The target is an AsnC family transcriptional regulator from Paracoccaceae.

Target sequence: MICVFVQFRCTPGQTYQVADAIYDREVVSELFSTSGEYDLIAKIYIPDGEDVGHYLSGRLFDIPGIVRTLTTMTFKAF

Starting antibody Fv, numbered sequentially along each chain: VH: QVQLVQSGAEVKKPGASVKVSCKASGYTFTKYYLHWVRQAPGQGLEWMGYIYPKYDKIKYNEKFKGKATMTSDTSASTAYMELSSLRSDDTAVYYCARLPSFGPDSDAYWGQGTTVTVSS VL: DIVMTQSPSTLSASVGDRVTITCKASQSISDSVAWYQQKPGKAPKLLISDASKLQSGVPSRFSGSGSGTEFTLTISSLQPDDFATYFCQQTKGPPATFGQGTKLEIK

In silico complex, binder last:
Amino acid sequence: MICVFVQFRCTPGQTYQVADAIYDREVVSELFSTSGEYDLIAKIYIPDGEDVGHYLSGRLFDIPGIVRTLTTMTFKAF
Amino acid sequence: QVQLVQSGAEVKKPGASVKVSCKASGYTFTKYYLHWVRQAPGQGLEWMGYIYPKYDKIKYNEKFKGKATMTSDTSASTAYMELSSLRSDDTAVYYCARLPSFGPDSDAYWGQGTTVTVSS
Amino acid sequence: DIVMTQSPSTLSASVGDRVTITCKASQSISDSVAWYQQKPGKAPKLLISDASKLQSGVPSRFSGSGSGTEFTLTISSLQPDDFATYFCQQTKGPPATFGQGTKLEIK
């Protein structure tokens, strides 16, 4: 498993609707609302051998109400 | 080994309720969605909803809102589904399952099924 | 809701035959399809995930293919143990929806 963090900027007024749709995809370990440039952050575990970009776009990025995303790869957990 | 062990068969009269249990073992109960799926006699599979025990997040198929109530007890690694105001067309086998559809895991694990028979 | 239309509803075949079962999705779902085998009185058994990924312990005579809206399950040389009902499932999101089933019968 590879751990990544994905931040979502949502259409104004649709953050909870987008969060519900993200849960429906069953791909997130944790999901939080955030302040700043993004509205949500997700912690996601991706199976080894998957293409990270295709995995995320195939499972998450078609959700209506997502304006943009930022994916942060991780290397070491402390 | 991942196992989902369900409570035994039930025979009920119309208007009664029933609570089906699904005890999970061999994995961390709070890390995976658990689904409920029914199969009426001679019919296909029908999704009823899921529970995500980590946040107690529940989603019902709209068809079963008001009919089904899903809960979990994380200390017992057990999910429950209660069906209320039973009718004869609620007669089915009810499964709890981990499905491949929504997680990083492409495996599936099904309980053995609980037959609920509603007869007048 | 994503409707999965499965065909045929019943298929008669002999041991050794090659059989193909088809599912069509009402909208594009990429490769988000699973295939199950179910025998009477038993829970469904997962054969294929992600349209073509063979599950551990499933015989290699089972294969899956397709992308977008059309998907197939193929059994290359039918064995006595393969007479069962088969279901497809879309794995894109809720409500989870299943094909109506294909009963594979001995000829």
């Amino acid at each position: 498993m590879i751990c990544v963090f994905v931040q979502f900027r949502c259409t104004p007024g649709q953050t909870y609707q987008v969060a519900d749709a993200i849960y429906d995809r069953e791909v997130v370990s944790e999901l939080f609302s955030t302040s700043g440039e993004y509205d949500l952050i997700a912690k996601i575990y991706i199976p080894d051998g998957e293409d990270v970009g295709h995995y995320l776009s195939g499972r998450l990025f078609d959700i209506p109400g997502i304006v943009r995303t930022l994916t942060t790869m991780t290397f070491k957990a402390f | 080994q991942v196992q989902l062990v369900q409570s035994g068969a039930e025979v009920k009269k119309p208007g009664a309720s029933v609570k089906v249990s699904c005890k999970a073992s061999g994995y961390t109960f709070t890390k995976y969605y658990l689904h409920w799926v029914r199969q009426a006699p001679g019919q296909g599979l029908e999704w009823m909803g899921y529970i995500y025990p980590k946040y107690d997040k529940i989603k019902y198929n709209e068809k079963f809102k008001g009919k089904a109530t899903m809960t979990s007890d994380t200390s017992a690694s057990t999910a429950y589904m209660e069906l209320s105001s039973l009718r004869s067309d609620d007669t089915a086998v009810y499964y709890c399952a981990r499905l491949p559809s929504f997680g990083p895991d492409s495996d599936a694990y099904w309980g053995q099924g609980t037959t609920v028979t509603v007869s007048s | 809701d994503i409707v999965m239309t499965q065909s045929p509803s019943t298929l008669s075949a002999s041991v050794g035959d090659r059989v193909t079962i088809t599912c069509k999705a009402s909208q594009s779902i990429s490769d988000s399809v699973a295939w199950y085998q179910q025998k009477p009185g038993k829970a469904p058994k997962l054969l294929i995930s992600d349209a073509s990924k063979l599950q551990s312990g499933v015989p290699s005579r089972f294969s899956g293919s397709g992308s977008g809206t059309e998907f197939t399950l193929t059994i290359s040389s039918l064995q006595p143990d393969d007479f069962a009902t088969y279901f497809c499932q879309q794995t894109k999101g809720p409500p989870a929806t299943f094909g109506q089933g294909t009963k594979l019968e001995i000829k």

All structures and binding outcomes described here were computed, and none was measured.

## Mutant 1: light P94A

Light P94, in CDR-L3, rested against target D24. With alanine there, the mutant ranked far higher than the start and became the best design so far.

A94 still touched D24 and added a backbone-to-backbone hydrogen bond with it. Proline has no amide hydrogen to donate, so freeing that group probably explained much of the gain. Elsewhere, heavy F102 picked up target V27 and a backbone hydrogen bond to target Y55, while heavy P104 lost target P47.

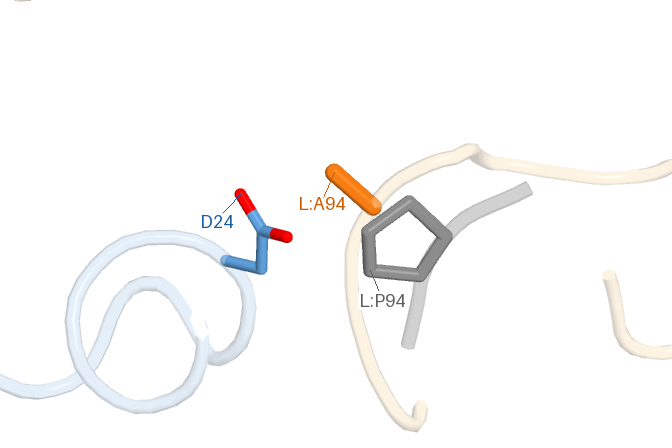
Light P94A beside target D24, with the old side chain in gray, the new one in orange and the target in blue. Throughout, dashed lines are the polar contacts of just the one model drawn; a bond that most other predictions lack is treated as absent in the text.

## Mutant 2: light K92T

Light K92 lay against the like-charged target R25, formed a salt bridge with target D62 and hydrogen-bonded to the backbone of target G58. Swapping it for threonine made the design far less likely to bind, by the model.

The mutant could not be placed reliably on the target, so there were no new contacts to interpret. Threonine may simply have been too short to fill the lysine's space.

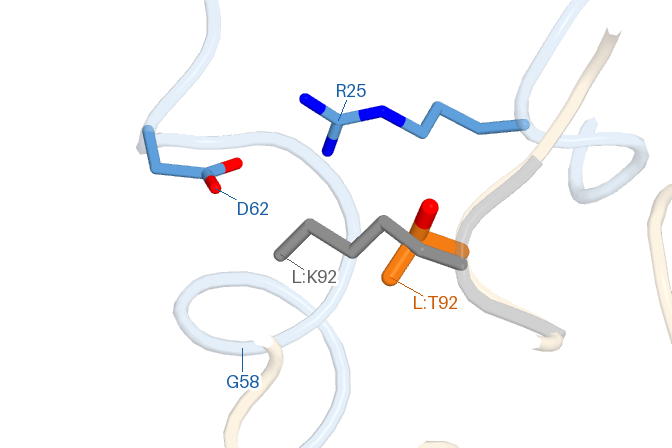
Light K92T laid onto the earlier design's pose, with target R25, G58 and D62.

## Mutant 3: heavy Y33R

Heavy Y33, in CDR-H1, sat against target Y23 and E26 and hydrogen-bonded to the Y23 backbone. The arginine mutant ranked far lower than the best design so far.

R33 kept that hydrogen bond and the E26 contact but no longer nestled against Y23. Hydrogen bonds from heavy F102, heavy G103 and light K92 also disappeared, although light D31 gained a salt bridge with target R59. A flexible cation was apparently a poor substitute for the flat ring, even beside a glutamate.

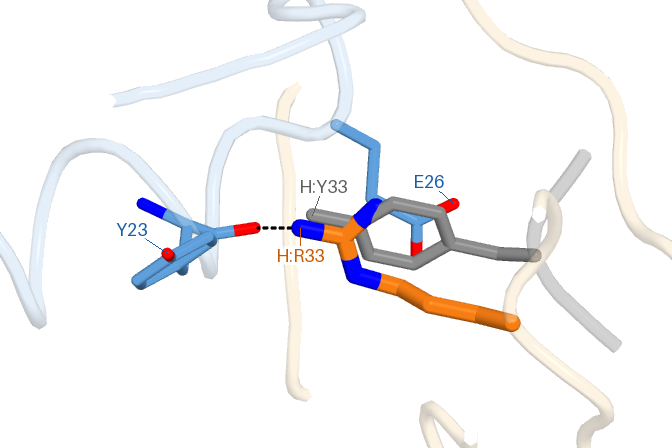
Heavy Y33R with target Y23 and E26.

## Mutant 4: heavy Y55I

Isoleucine replaced heavy Y55, a CDR-H2 residue that leaned on target E30. This mutant ranked higher, and the swap was carried forward alongside light P94A.

I55 touched target Y23 instead. Heavy K54 gained a hydrogen bond to target S29, while heavy G103 lost its backbone bond to target E26. A compact hydrophobic side chain against the Y23 ring was plausibly a better match than an aromatic ring against a glutamate.

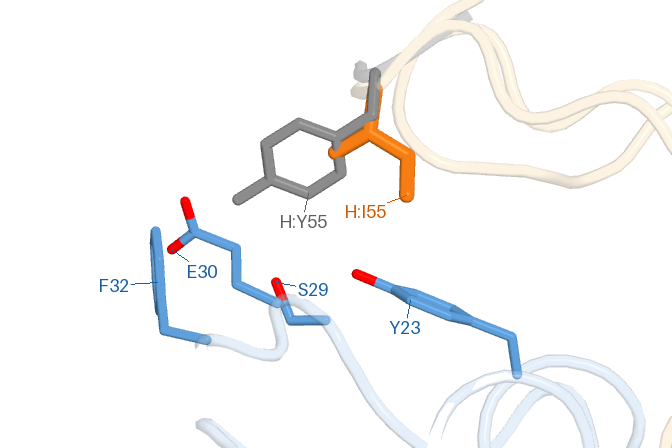
Heavy Y55I among target Y23, S29, E30 and F32.

## Mutant 5: heavy Y33P

Heavy Y33, still touching target Y23 and E26 and bonded to the Y23 backbone, was changed to proline. The model rated the result less likely to bind.

P33 reached only E26. CDR-H2 contacts shifted too: heavy Y52 lost its hydrogen bond to the target S29 backbone and heavy K54 left target E30, while heavy K57 gained polar contacts with target D20 and D24. Those gains seemingly could not make up for losing the hold on Y23.

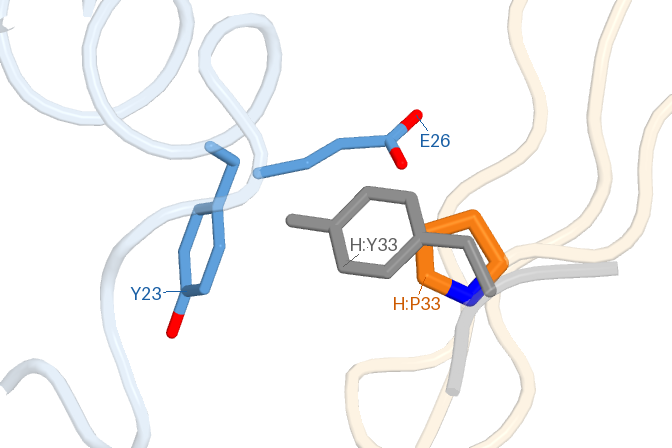
Heavy Y33P next to target Y23 and E26.

## Mutant 6: light K92P

Proline took the place of light K92, which lay along target R25 and paired with target D62. The design fell far down the ranking.

P92 still touched R25, but the salt bridge was gone, as was the backbone hydrogen bond between light A94 and target D24. Heavy G103 regained its bond to target E26. Proline's restricted backbone may have distorted CDR-L3 enough to undo the benefit of light P94A.

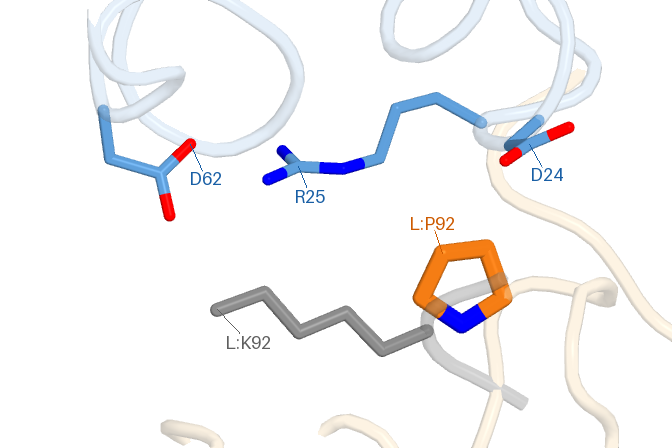
Light K92P with target D24, R25 and D62.

## Mutant 7: light K92W

The same lysine, with its target R25 contact and target D62 salt bridge, was swapped for tryptophan. The ranking was essentially unchanged, and light K92 stayed.

W92 lay against R25 without a salt bridge, so that bridge was not indispensable. A broad ring against arginine, plus relief from like-charge repulsion, may have offset the loss. Lysine and tryptophan also share a reach that threonine and proline lack.

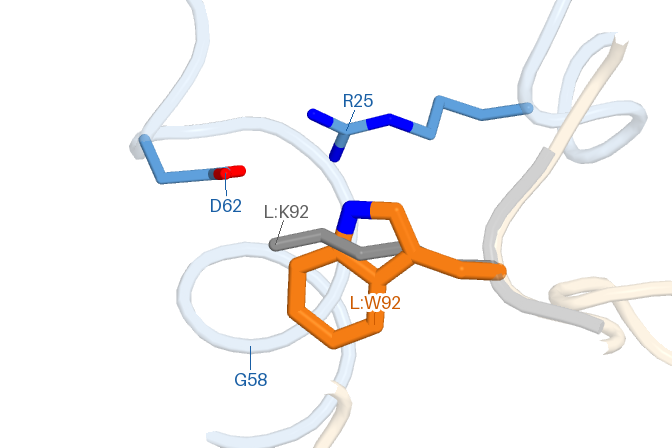
Light K92W near target R25, G58 and D62.

## Mutant 8: heavy Y33T

This swap put threonine at heavy Y33, removing the ring that spanned target Y23 and E26. It ranked lower than the best design so far.

T33 touched and hydrogen-bonded to E26, and heavy G103 recovered its backbone bond to that residue. However, T33 made no contact with Y23, heavy Y52 lost its bond to target S29, and heavy K54 left target E30. Extra bonding to E26 appeared to be worth less than what the tyrosine had supplied.

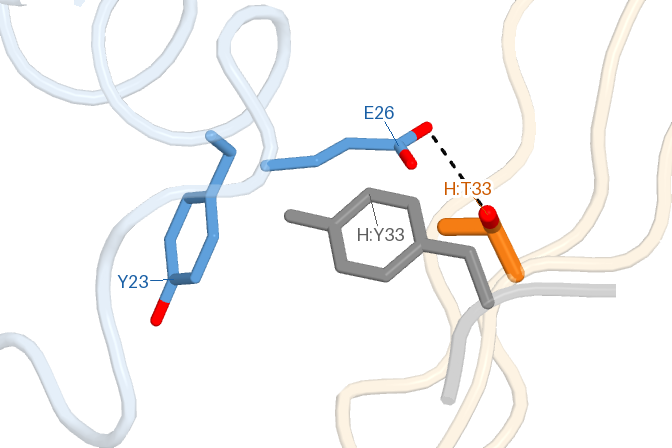
Heavy Y33T alongside target Y23 and E26.

## Mutant 9: heavy Y50N

Heavy Y50, in CDR-H2, hydrogen-bonded to target D24. With asparagine in its place, binding was predicted to be far less likely.

N50 bonded to target E26 instead, and heavy Y33 no longer rested against target Y23. The tyrosine probably did double duty, reaching D24 with its hydroxyl and bracing the neighbouring heavy Y33 with its ring.

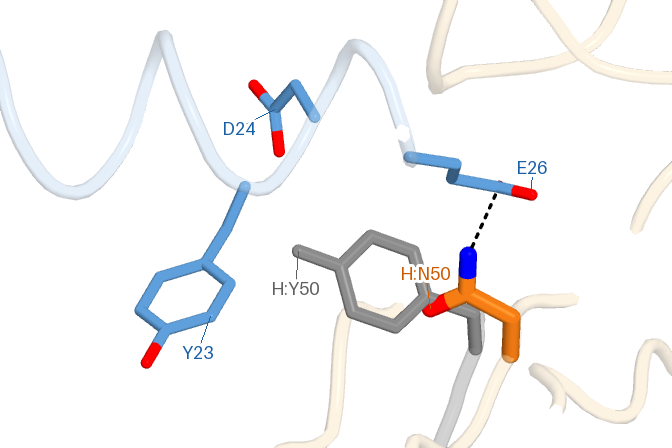
Heavy Y50N with target Y23, D24 and E26.

## Mutant 10: heavy I55W

Heavy I55, whose partner was target Y23, was enlarged to tryptophan. The mutant ranked lower, so isoleucine was retained.

W55 spread across target Y23, E30 and F32, while heavy K54 lost its hydrogen bond to target S29. That bond had also been absent with tyrosine at heavy 55, suggesting that aromatic bulk here displaced the adjacent lysine. Covering more of the target did not mean fitting it better.

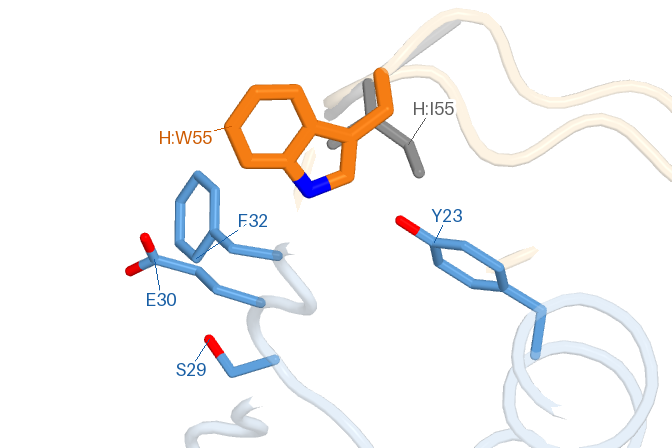
Heavy I55W among target Y23, S29, E30 and F32.

## Mutant 11: light G93I

Light G93 only grazed target D24 and R25. An isoleucine there left the design less likely to bind, by the model.

I93 made fuller contact with both residues, but heavy K59 lost its salt bridge with target D20. That loss, or the cost of covering charged groups with a nonpolar side chain, may have outweighed the closer fit.

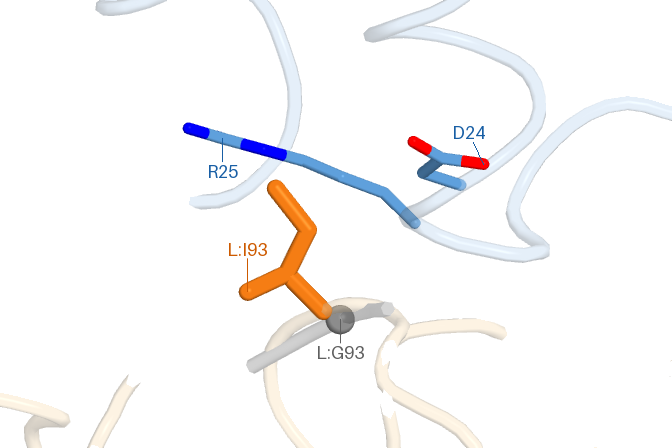
Light G93I beside target D24 and R25.

## Mutant 12: heavy S101H

Heavy S101, in CDR-H3, sat against target E26 and was swapped for histidine. The mutant ranked about level with the best design so far and was not kept.

H101 merely brushed target R25 and E26, and no contacts changed elsewhere. The serine's contact therefore probably contributed little.

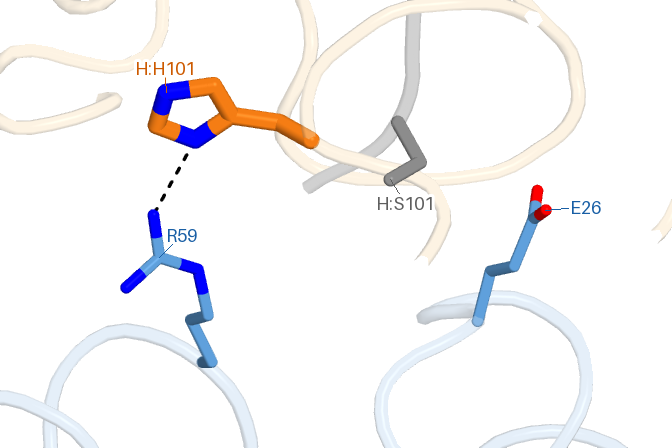
Heavy S101H with target E26 and R59.

## Mutant 13: heavy F102Q

Heavy F102 touched target R25, V27 and R59, and its backbone hydrogen-bonded to R59. Glutamine here ranked higher, joining light P94A and heavy Y55I in the best design so far.

Q102 kept both the backbone bond and the contact with R59 but gave up R25 and V27. The contacts alone did not explain the gain. Possibly a flexible polar side chain suited this arginine-flanked spot better than a hydrophobic ring.

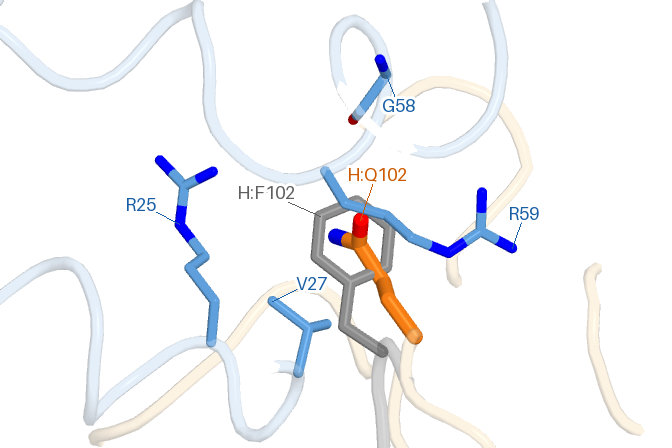
Heavy F102Q near target R25, V27, G58 and R59.

## Mutant 14: light G93T

Threonine replaced light G93, still at the fringe of target D24 and R25. The model found binding about as likely as before, and glycine remained.

T93 hydrogen-bonded to the D24 backbone, but heavy Y50 eased away from D24 and light K92 from R25. The changes may have cancelled out. Unlike isoleucine, threonine offered a polar contact in return for the room it took.

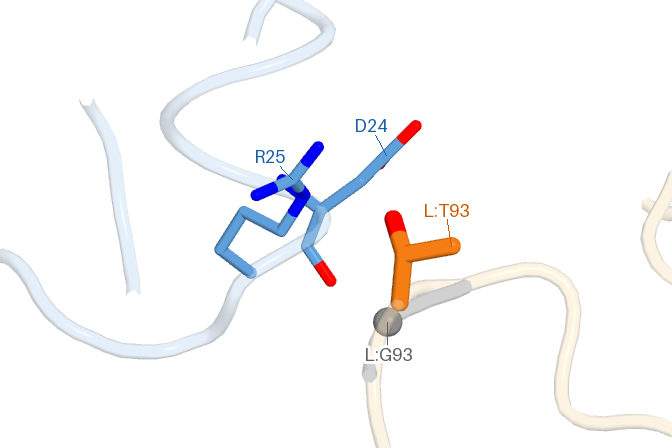
Light G93T next to target D24 and R25.

## Mutant 15: heavy Y50N

Heavy Y50, which both touched and hydrogen-bonded to target D24, was again changed to asparagine, now with heavy Q102 present. The mutant ranked far lower.

As before, N50 switched to target E26 and heavy Y33 lost its close fit against target Y23. This time heavy Y52 lost Y23 as well, strengthening the inference that heavy Y50 supported the aromatic cluster around it.

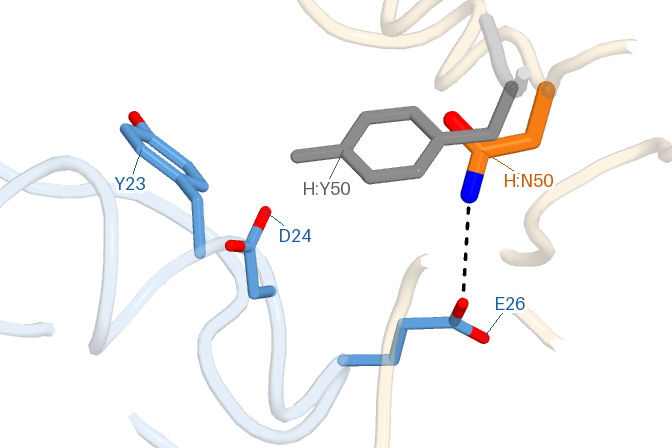
Heavy Y50N beside target Y23, D24 and E26.

## Mutant 16: heavy Y33S

Serine was swapped in for heavy Y33, which contacted target Y23 and E26 and bonded to the Y23 backbone. By the model, this design was far less likely to bind.

S33 made only a hydrogen bond to E26. Heavy Y52 and K54 lost their bonds to target S29, and heavy Y50 no longer pressed against target D24. Heavy K57 and Q102 gained polar contacts, but these presumably could not replace the ring's fit against Y23, which every substitute at this position had lost.

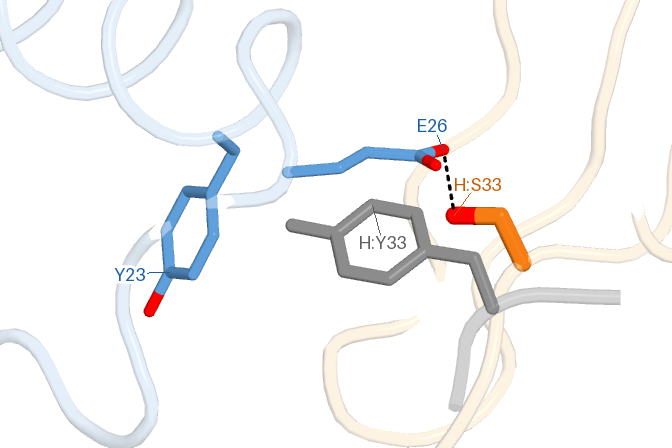
Heavy Y33S with target Y23 and E26.

## Mutant 17: light A94Y

Light A94 touched target D24 and shared a backbone hydrogen bond with it. Tyrosine at this position ranked far below the best design so far.

Y94 still touched D24 and bonded to target E26, but the backbone bond vanished. Heavy Y33 and Y50 loosened against target Y23 and D24 respectively, and heavy K54 lost its bond to target S29. The large ring likely crowded a site where alanine had let the backbone approach closely.

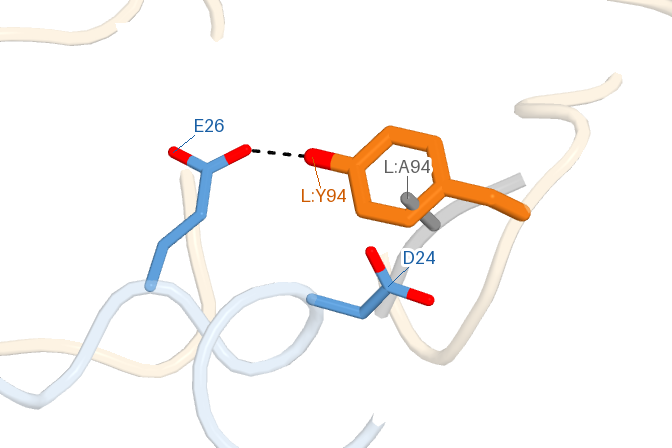
Light A94Y near target D24 and E26.

## The final design and what the target wants

The overall best design was mutant 13, carrying light P94A, heavy Y55I and heavy F102Q. It ranked far higher than the start, and its interface was predicted with confidence.

Final sequence: VH: QVQLVQSGAEVKKPGASVKVSCKASGYTFTKYYLHWVRQAPGQGLEWMGYIYPKIDKIKYNEKFKGKATMTSDTSASTAYMELSSLRSDDTAVYYCARLPSQGPDSDAYWGQGTTVTVSS VL: DIVMTQSPSTLSASVGDRVTITCKASQSISDSVAWYQQKPGKAPKLLISDASKLQSGVPSRFSGSGSGTEFTLTISSLQPDDFATYFCQQTKGAPATFGQGTKLEIK

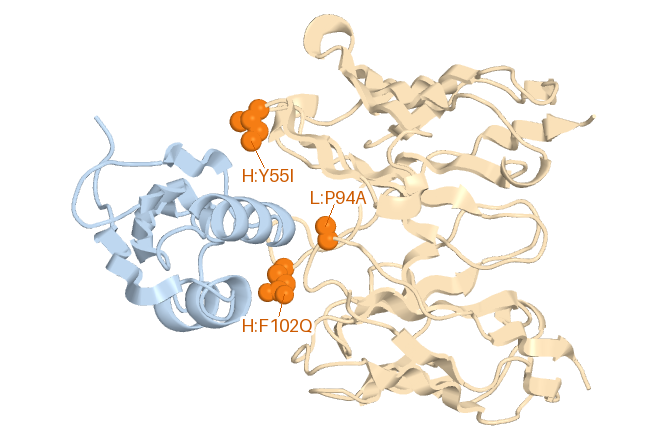
The whole final complex, with the target in pale blue, the binder in pale orange and the side chains that differ from the start as orange spheres.

The predictions favored a binder built around target Y23, D24 and E26. Tyrosine was preferred at heavy 33 and 50, where each offered both a ring and a hydrogen bond. Around them, heavy H35 bonded to target E26, heavy Y52 met target Y23 and S29, and heavy K57 and K59 paired with the target's D20 and D24 patch, though none of these supporting residues was varied.

At light 94, the model favored a small residue with a free backbone amide. It preferred compact, hydrophobic isoleucine at heavy 55, polar glutamine over phenylalanine at heavy 102, and a long side chain, lysine or tryptophan, at light 92. Heavy 101 accepted serine or histidine, and light 93 glycine or threonine.

The predictions argued against replacing the tyrosines at heavy 33 and 50, against proline or threonine at light 92, and against proline or tyrosine at light 94. They also disfavored tryptophan at heavy 55 and isoleucine at light 93, where extra local contact came with the loss of a polar interaction elsewhere.